# Fitting an antibody to a polar patch on a phosphopantetheine-binding protein

A surface of glutamines, glutamates and lysines poses a chemical problem: water already satisfies these groups, so a binder must replace the hydrogen bonds it displaces. The target here, a phosphopantetheine-binding protein from Bacillota, presented such a surface across helices and loops. The binder was an antibody Fv, numbered sequentially along each chain.

Target sequence: MEEKIVRVIKENISRPVSLDKESSLAANGIDSIEFITIVIALEEEFDIKFGDMQLVYSNYKTLGQLLSTVQQVIEEKNN

Starting Fv: VH: DVQLQESGPSLVKPSQTLSLTCSVTGDSITSDHWSWIRKFPGNRLEYMGYVHYNGNTVYNPSLKSRISITRDTSKNQYYLDLNSVTTEDTATYYCANDRRGYWGQGTLVTVSA VL: DIVLTQSPATLSVTPGNSVSLSCRASQSVNGNLHWYQQKSHESPRLLIKYTFWSASGIPSRFRGRGRGTRFRLSINSVETEDFGMYFCQQDYNDVYTFGGGTKLEIK

Predicted structure:
């Protein structure tokens, strides 16, 4: 599951770099515009919907927090 | 490979200052944050505090009046000073970059008259 | 401070059986909940970061789940090397805290 989520993220950033869960989204090459593109791609890949608070770029201090949110949304769909 | 090694006294008398050194190799202490964590008898862990890569410190409020974490970037070392110790400060002390899973081997410090 | 309450305090298991360890936070920590293993005379070993994600070299029998205030660590088919202490830890706010631990022991 992590590998699939990471693959979708990497496919949707302009400057593919090694991703680091402990770094900010910006340091991983994800600005606020790319974030929205990534969310749309994740929603399509996993057939999920992010809630309003989960769509706020500034709510994610690290990539690890974003990955955890994606997994939580996937698990909520399967409940 | 990142390695951390604690050094300092194994025995400290009550009311004295406990002083420990963490020597770091394989990474710069200015590239991440670096922590002190202790394990008490009875297997309870306590996060004591950390020094941020920019030099700022964050301390556990329960220790804030007694703790100081400092660093020497030229030696790639960071330090723990814990003032006014009591026998309740007897613990195994670890230095760590816990966010990335790097830990020292730990050093037991006994506080006894 | 965010208090992490782990249960049970001790869990006895026969190797080959599966177990689940609980961690409950006094307030939401979002996904900032991490799991450590500590065996006797060893340093803590990072198992799971950010609720779900295995650290490097961690066997797939260790799995994390949870959200908000409720978190679990599962160990499928416990091996003899798995006995020891397990701690949850949060870094959601500035004051990082550990749970009280669960001792996993042979039945």
């Amino acid at each position: 599951m992590e590998e699939k989520i990471v693959r979708v993220i990497k496919e949707n950033i302009s400057r593919p770099v090694s991703l680091d869960k402990e770094s900010s989204l910006a340091a991983n090459g994800i600005d606020s515009i790319e974030f929205i593109t990534i969310v749309i791609a994740l929603e399509e890949e996993f057939d999920i919907k992010f809630g309003d608070m989960q769509l706020v770029y500034s709510n994610y201090k690290t990539l690890g927090q974003l990955l955890s949110t994606v997994q939580q949304v996937i698990e909520e769909k399967n409940n | 490979d990142v390695q951390l090694q604690e050094s300092g006294p194994s025995l400290v008398k009550p009311s004295q200052t406990l002083s420990l050194t963490c020597s770091v190799t394989g990474d710069s202490i200015t590239s991440d944050h670096w922590s002190w964590i202790r394990k008490f008898p009875g297997n309870r862990l306590e996060y004591m505090g950390y020094v941020h890569y920019n030099g700022n410190t964050v301390y556990n409020p329960s220790l804030k009046s007694r703790i100081s974490i400092t660093r020497d970037t030229s030696k790639n070392q960071y330090y723990l000073d814990l003032n006014s110790v009591t026998t309740e400060d007897t613990a195994t002390y670890y230095c760590a970059n816990d966010r990335r899973g790097y830990w020292g081997q730990g050093t037991l410090v006994t506080v006894s008259a | 401070d965010i208090v992490l309450t782990q249960s049970p305090a001790t869990l006895s298991v026969t190797p080959g059986n599966s177990v689940s360890l609980s961690c409950r936070a006094s307030q939401s920590v979002n996904g900032n909940l991490h799991w450590y293993q500590q065996k006797s005379h060893e340093s803590p070993r990072l198992l799971i970061k950010y609720t779900f994600w295995s650290a490097s070299g961690i066997p797939s029998r260790f799995r994390g789940r949870g959200r908000g205030t409720r978190f679990r660590l599962s160990i499928n088919s416990v091996e003899t090397e798995d006995f020891g202490m397990y701690f949850c830890q949060q870094d959601y706010n500035d004051v990082y805290t550990f749970g009280g631990g669960t001792k996993l022991e042979i039945k």

Every structure and outcome here came from computational prediction, and none from an experiment.

At the start, heavy-chain R99 and light-chain K49 formed salt bridges with target E22, as heavy-chain R100 did with target D20. Light-chain Y50, F52 and W53, in CDR-L2, lay along the helical stretch from target G64 to E75. Each trial mutated the best design so far, called the template, and was compared with it.

## Trial 1: light-chain G31V, K49R, Y50W and F52K

Adding light-chain G31V, K49R, Y50W and F52K was predicted to make binding much weaker. The variant could not be placed reliably. Y50 had hydrogen-bonded to target E22 and T62, and tryptophan lacks its hydroxyl. The other mutations replaced the F52 ring, reshaped the K49 salt-bridge partner and added bulk near target S68. Any could have been responsible.

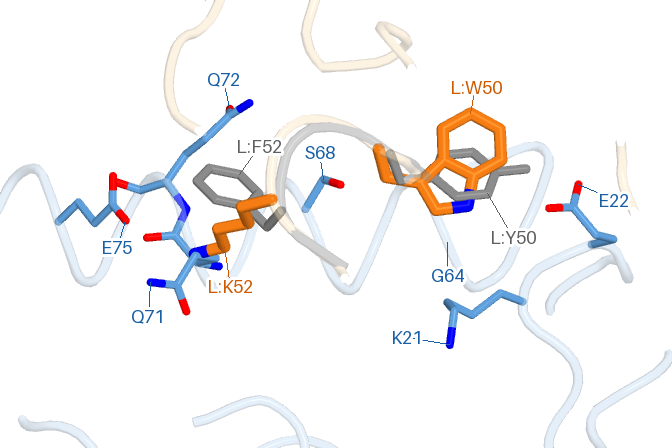
Light-chain Y50W and F52K, overlaid on the template's pose near target E22, S68 and Q72, with old side chains gray, new ones orange and target residues blue. Dashes in these pictures mark polar contacts in a single prediction; the discussion ignores those that don't recur across predictions.

## Trial 2: light-chain F52V

It seemed that light-chain F52V left predicted affinity far lower. Phenylalanine had rested on target S68, Q71, Q72 and E75, whereas the valine variant had no dependable pose. Polar side chains still offer methylene groups for a ring to cover, and valine was probably too short to span them.

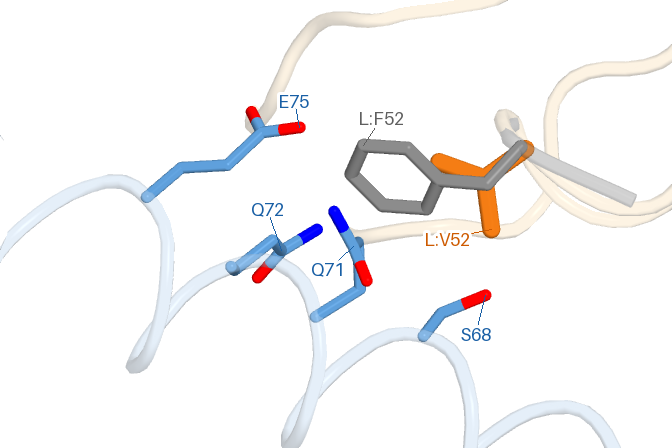
Light-chain F52V, overlaid on the template's pose beside target S68, Q71, Q72 and E75.

## Trial 3: heavy-chain R100K with light-chain N30Y, N32M and Y50F

Against the template, heavy-chain R100K with light-chain N30Y, N32M and Y50F likely lost heavily on binding. Its placement was uncertain. Phenylalanine lacks the hydroxyl of Y50, and methionine lacks the N32 amide that had hydrogen-bonded to target Q65. Losing polar partners may have mattered, but so might the shorter cation at 100 or the added ring at 30.

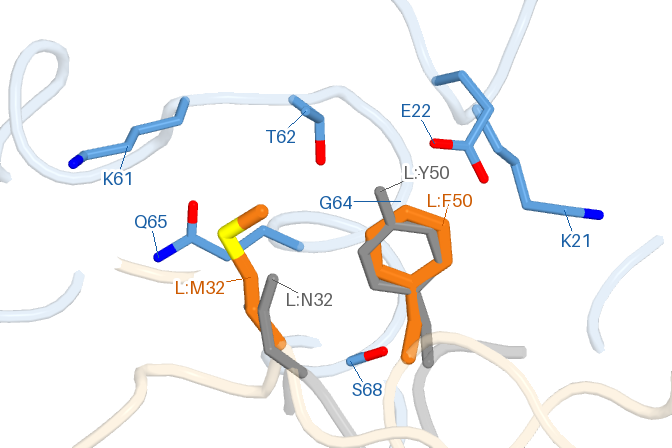
Light-chain Y50F and N32M, with target E22, T62, G64 and Q65.

## Trial 4: light-chain W53Y and Y92N

The short version for light-chain W53Y and Y92N: likely better binding. Tryptophan had packed against target E2, K21, L67 and Q71. Tyrosine kept that packing and added hydrogen bonds to Q71 and the backbone of L67 and S68. In CDR-L3, Y92 had only grazed target K61, while N92 hydrogen-bonded to it through the backbone.

These gains plausibly outweighed losses elsewhere, including the bond from light-chain N32 to target Q65, though neither mutation was tested alone. Both entered the template.

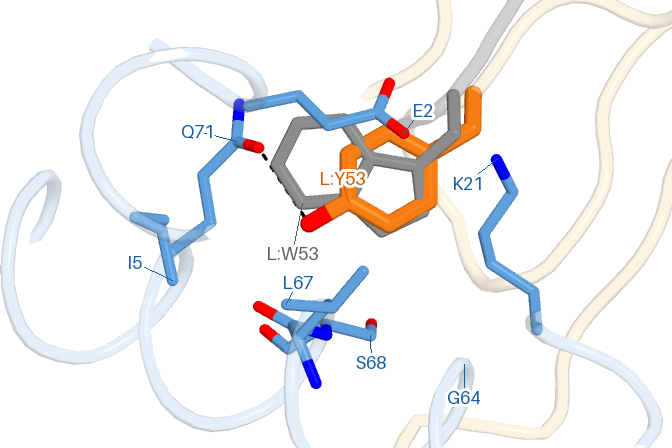
Light-chain W53Y among target E2, K21, L67, S68 and Q71.

## Trial 5: light-chain N30V and Y53R

Binding after light-chain N30V and Y53R was predicted to be much weaker. No trustworthy complex emerged. N30 had contacted target Q65 through its backbone, which valine could in principle also do. Arginine removed the ring lying against target L67 and risked putting positive charge beside K21, making it a plausible but unproven cause.

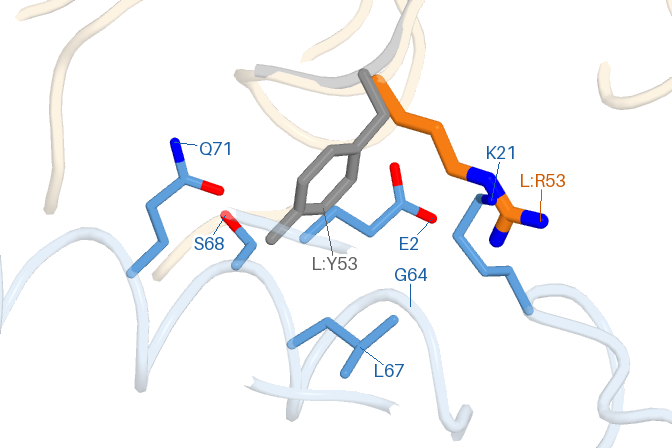
Light-chain Y53R, overlaid on the template's pose near target E2, K21, L67 and Q71.

## Trial 6: heavy-chain R99Y and light-chain N32F

Adding heavy-chain R99Y and light-chain N32F was expected to weaken binding sharply. The pose became unreliable. R99 had formed a salt bridge and a hydrogen bond with target E22, and N32 had packed against Q65. Either new ring may have been too bulky for its surroundings.

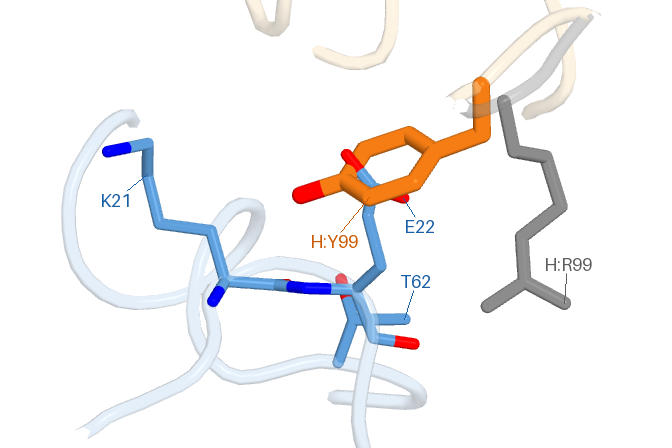
Heavy-chain R99Y, overlaid on the template's pose beside target K21, E22 and T62.

## Trial 7: light-chain N30H and G31N

Light-chain N30H and G31N appeared to leave computed affinity far lower. The variant found no convincing position. N30 had bonded to target Q65, and G31 had only brushed S68, so the contacts explained little. Glycine permits unusual backbone angles and takes little room, and CDR-L1 may have needed either property.

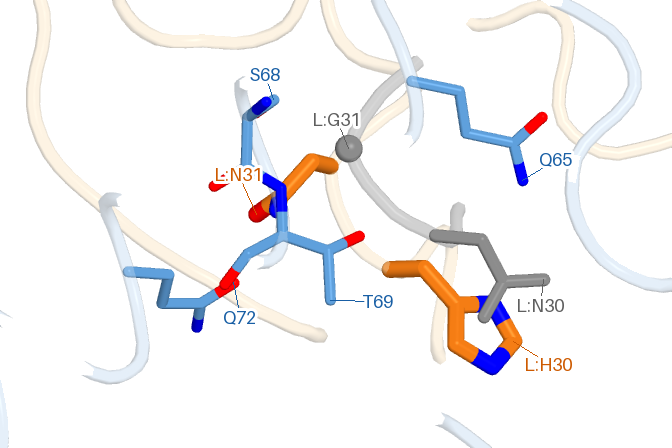
Light-chain N30H and G31N, overlaid on the template's pose near target Q65, S68, T69 and Q72.

## Trial 8: light-chain N32S

Against the template, light-chain N32S likely won on binding by a wide margin. Asparagine had merely packed against target Q65, but serine hydrogen-bonded to it. Neighbouring light-chain N30 also gained packing and a hydrogen bond with target Q65, plus a bond to the N59 backbone. The smaller side chain probably let CDR-L1 settle closer, consistent with the losses in trials containing methionine or phenylalanine here. S32 was carried forward.

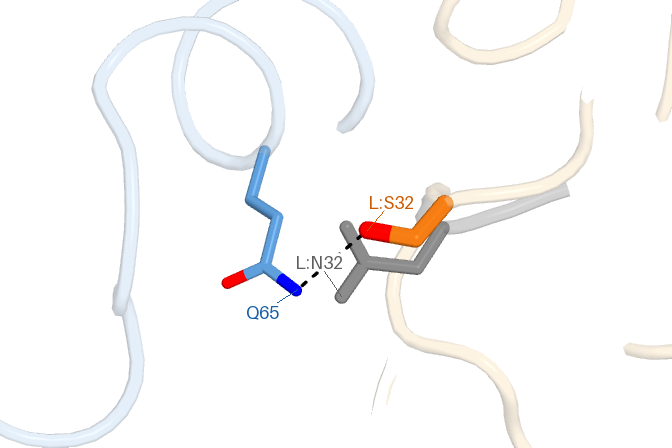
Light-chain N32S beside target Q65.

## Trial 9: light-chain S54R

The short version for light-chain S54R: likely no change in binding. Neither serine nor arginine made steady contact with the target, so the added charge apparently had no partner, despite the acidic residues in this site. The template kept serine.

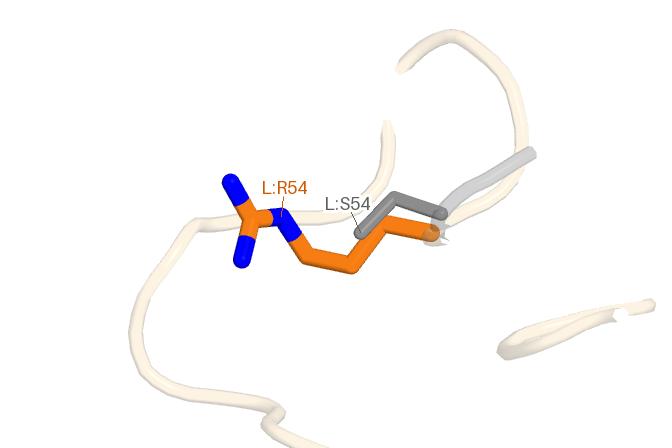
Light-chain S54R, with no target residue close enough to be drawn.

## Trial 10: light-chain Y53P

Binding after light-chain Y53P was modelled as weaker. Of tyrosine's contacts with target E2, K21, L67, S68 and Q71, proline retained only packing on E2. Light-chain D91 also came near the like-charged target E22. The lost aromatic surface and hydrogen bonds probably accounted for the decline, although proline also constrains the backbone.

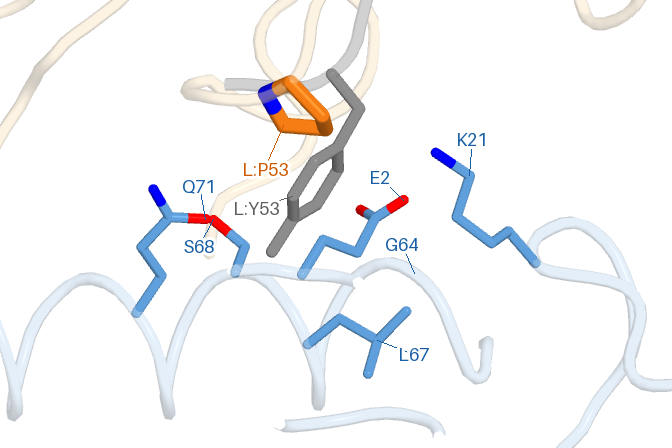
Light-chain Y53P, with target E2, K21, L67, S68 and Q71.

## Trial 11: heavy-chain R99Q

Adding heavy-chain R99Q was predicted to make little difference to binding. Glutamine still packed against target E22 but lost the salt bridge and the hydrogen bond to its backbone. A salt bridge can be worth little after the cost of shedding water, and light-chain K49 offered E22 another cation. The template kept arginine.

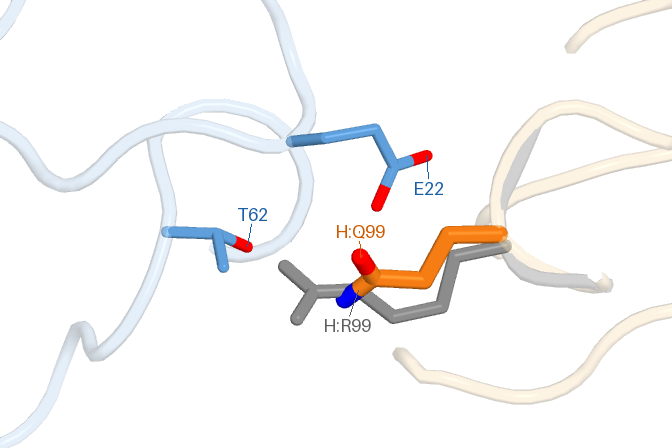
Heavy-chain R99Q next to target E22 and T62.

## Trial 12: heavy-chain R99I with light-chain N30L, F52Y and N92M

It seemed that heavy-chain R99I with light-chain N30L, F52Y and N92M left predicted affinity far lower. Y52 kept phenylalanine's packing and added a hydrogen bond to target E75, while L30 packed against target M53, N59 and Q65. However, I99 gave up arginine's polar contacts with target E22, L30 lost the hydrogen bonds to N59 and Q65, and M92 lost its bond to Q65.

Light-chain Y50, although unmutated, also lost its hold on target E22. The new contacts apparently could not repay this thinning of the polar network.

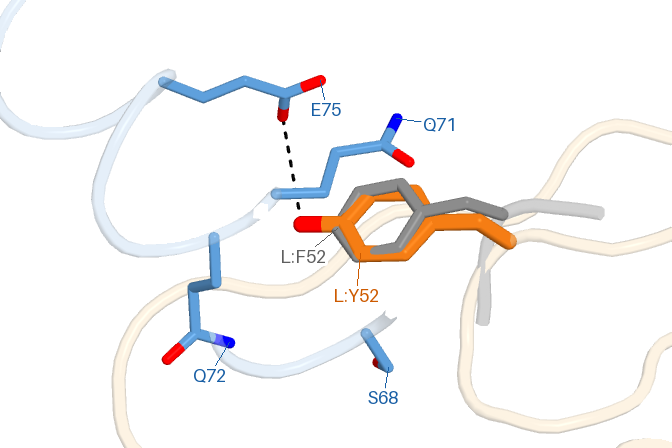
Light-chain F52Y against target S68, Q71, Q72 and E75.

## Trial 13: light-chain Y50H and F52K

Against the template, light-chain Y50H and F52K likely bound far more weakly. The complex was left ill-defined. Y50 had linked target K21, E22 and T62 with the helix at G64, Q65 and S68. Histidine has a shorter reach, and lysine lacks the flat face of F52, so both substitutions may have loosened CDR-L2.

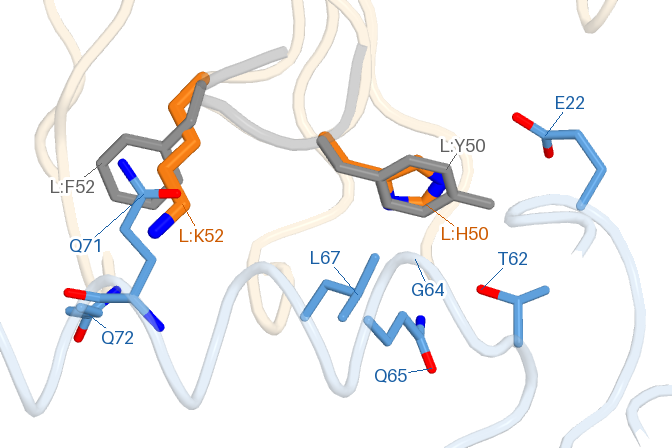
Light-chain Y50H and F52K, overlaid on the template's pose near target E22, T62, Q65 and Q72.

## Trial 14: heavy-chain H52D with light-chain N30I, S54R and Y96P

The short version for heavy-chain H52D with light-chain N30I, S54R and Y96P: likely better binding. I30 exchanged asparagine's hydrogen bonds to target N59 and Q65 for packing against Y60 and Q65. The other mutated positions made no steady target contact before or after, and S54R had been neutral alone.

Isoleucine's fit may have helped, but indirect effects of H52D or Y96P remained possible. Variants containing valine or leucine at 30 had lost, so hydrophobicity there was no guarantee. All four mutations joined the template.

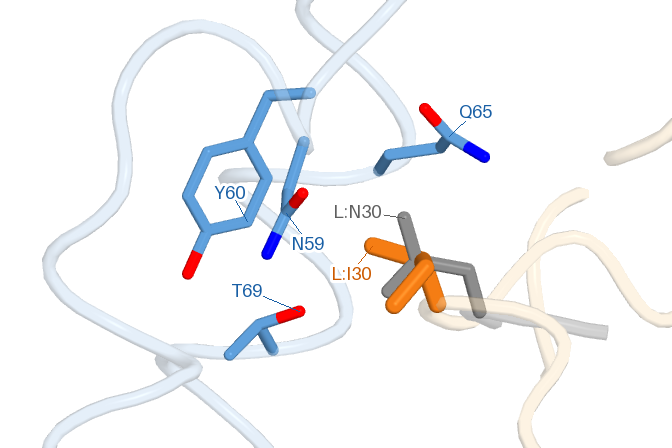
Light-chain N30I among target N59, Y60, Q65 and T69.

## Trial 15: light-chain I30P, K49H, T51V and F52V

Binding after light-chain I30P, K49H, T51V and F52V was computed to be much weaker. Each new residue made only glancing contact. Gone were the I30 packing on target Y60, the K49 salt bridge to E22, the T51 hydrogen bond to S68 and the F52 packing along the helix. F52V had been damaging alone and probably contributed again.

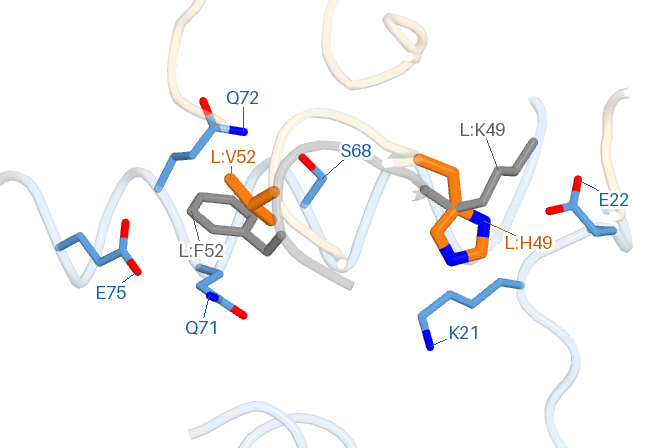
Light-chain F52V and K49H, with target K21, E22, S68, Q71, Q72 and E75.

## Trial 16: light-chain I30S and G31Q

Adding light-chain I30S and G31Q was expected to weaken binding greatly. The prediction did not settle on a pose. Serine offers little of the surface that I30 had laid against target Y60 and Q65, while glutamine may have crowded the helix near S68. Every variant replacing G31 had lost, though always alongside other mutations.

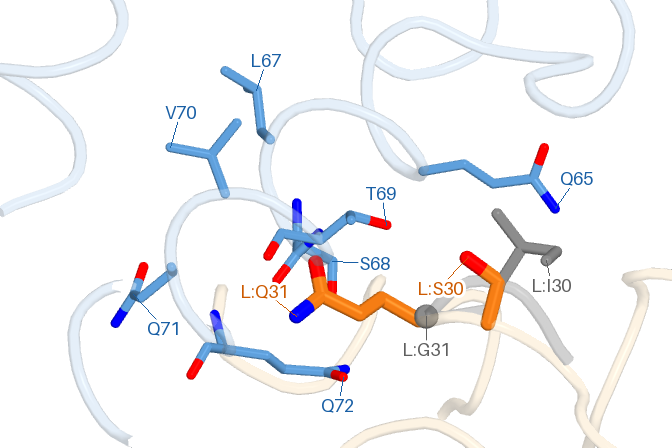
Light-chain I30S and G31Q, overlaid on the template's pose near target Q65, S68, T69 and Q72.

## The final design

The best design came from trial 14. It carried heavy-chain H52D and light-chain N30I, N32S, W53Y, S54R, Y92N and Y96P. Its interface was confidently modelled, and its predicted binding was far better than at the start.

Final Fv: VH: DVQLQESGPSLVKPSQTLSLTCSVTGDSITSDHWSWIRKFPGNRLEYMGYVDYNGNTVYNPSLKSRISITRDTSKNQYYLDLNSVTTEDTATYYCANDRRGYWGQGTLVTVSA VL: DIVLTQSPATLSVTPGNSVSLSCRASQSVIGSLHWYQQKSHESPRLLIKYTFYRASGIPSRFRGRGRGTRFRLSINSVETEDFGMYFCQQDNNDVPTFGGGTKLEIK

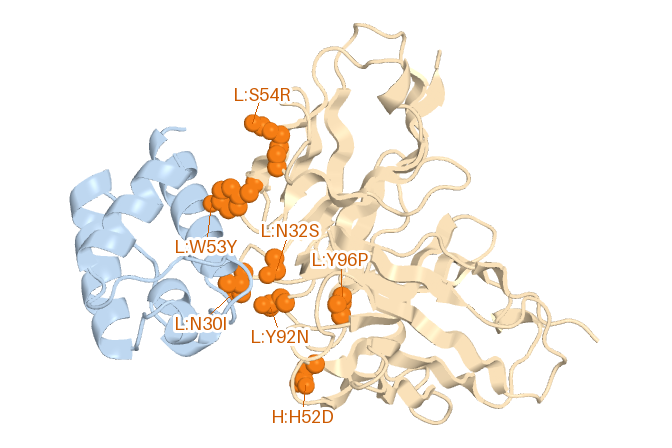
The final complex, with the target pale blue, the binder pale orange and side chains that differ from the start as orange spheres.

## What this target wants from a binder

The predictions favored an aromatic light-chain CDR-L2. Y50 connected target E22 and T62 to the helix, F52 covered S68 through E75, and Y53 combined packing with hydrogen bonds at L67 and Q71. Around target Q65 they favored a small polar side chain at light-chain 32, with less certain support for isoleucine at 30 and asparagine at 92.

The best design kept light-chain K49 and heavy-chain R100 opposite target E22 and D20, and light-chain T51 bonded to target S68, though none was tested alone. The charge at heavy-chain 99 appeared dispensable, and light-chain S54R added nothing by itself.

The clearest things to avoid were valine at light-chain 52 and proline at 53. On evidence from combined mutations only, the predictions also disfavored replacing light-chain Y50 or G31, enlarging residue 32, and stripping several polar partners from target E22 and Q65 at once.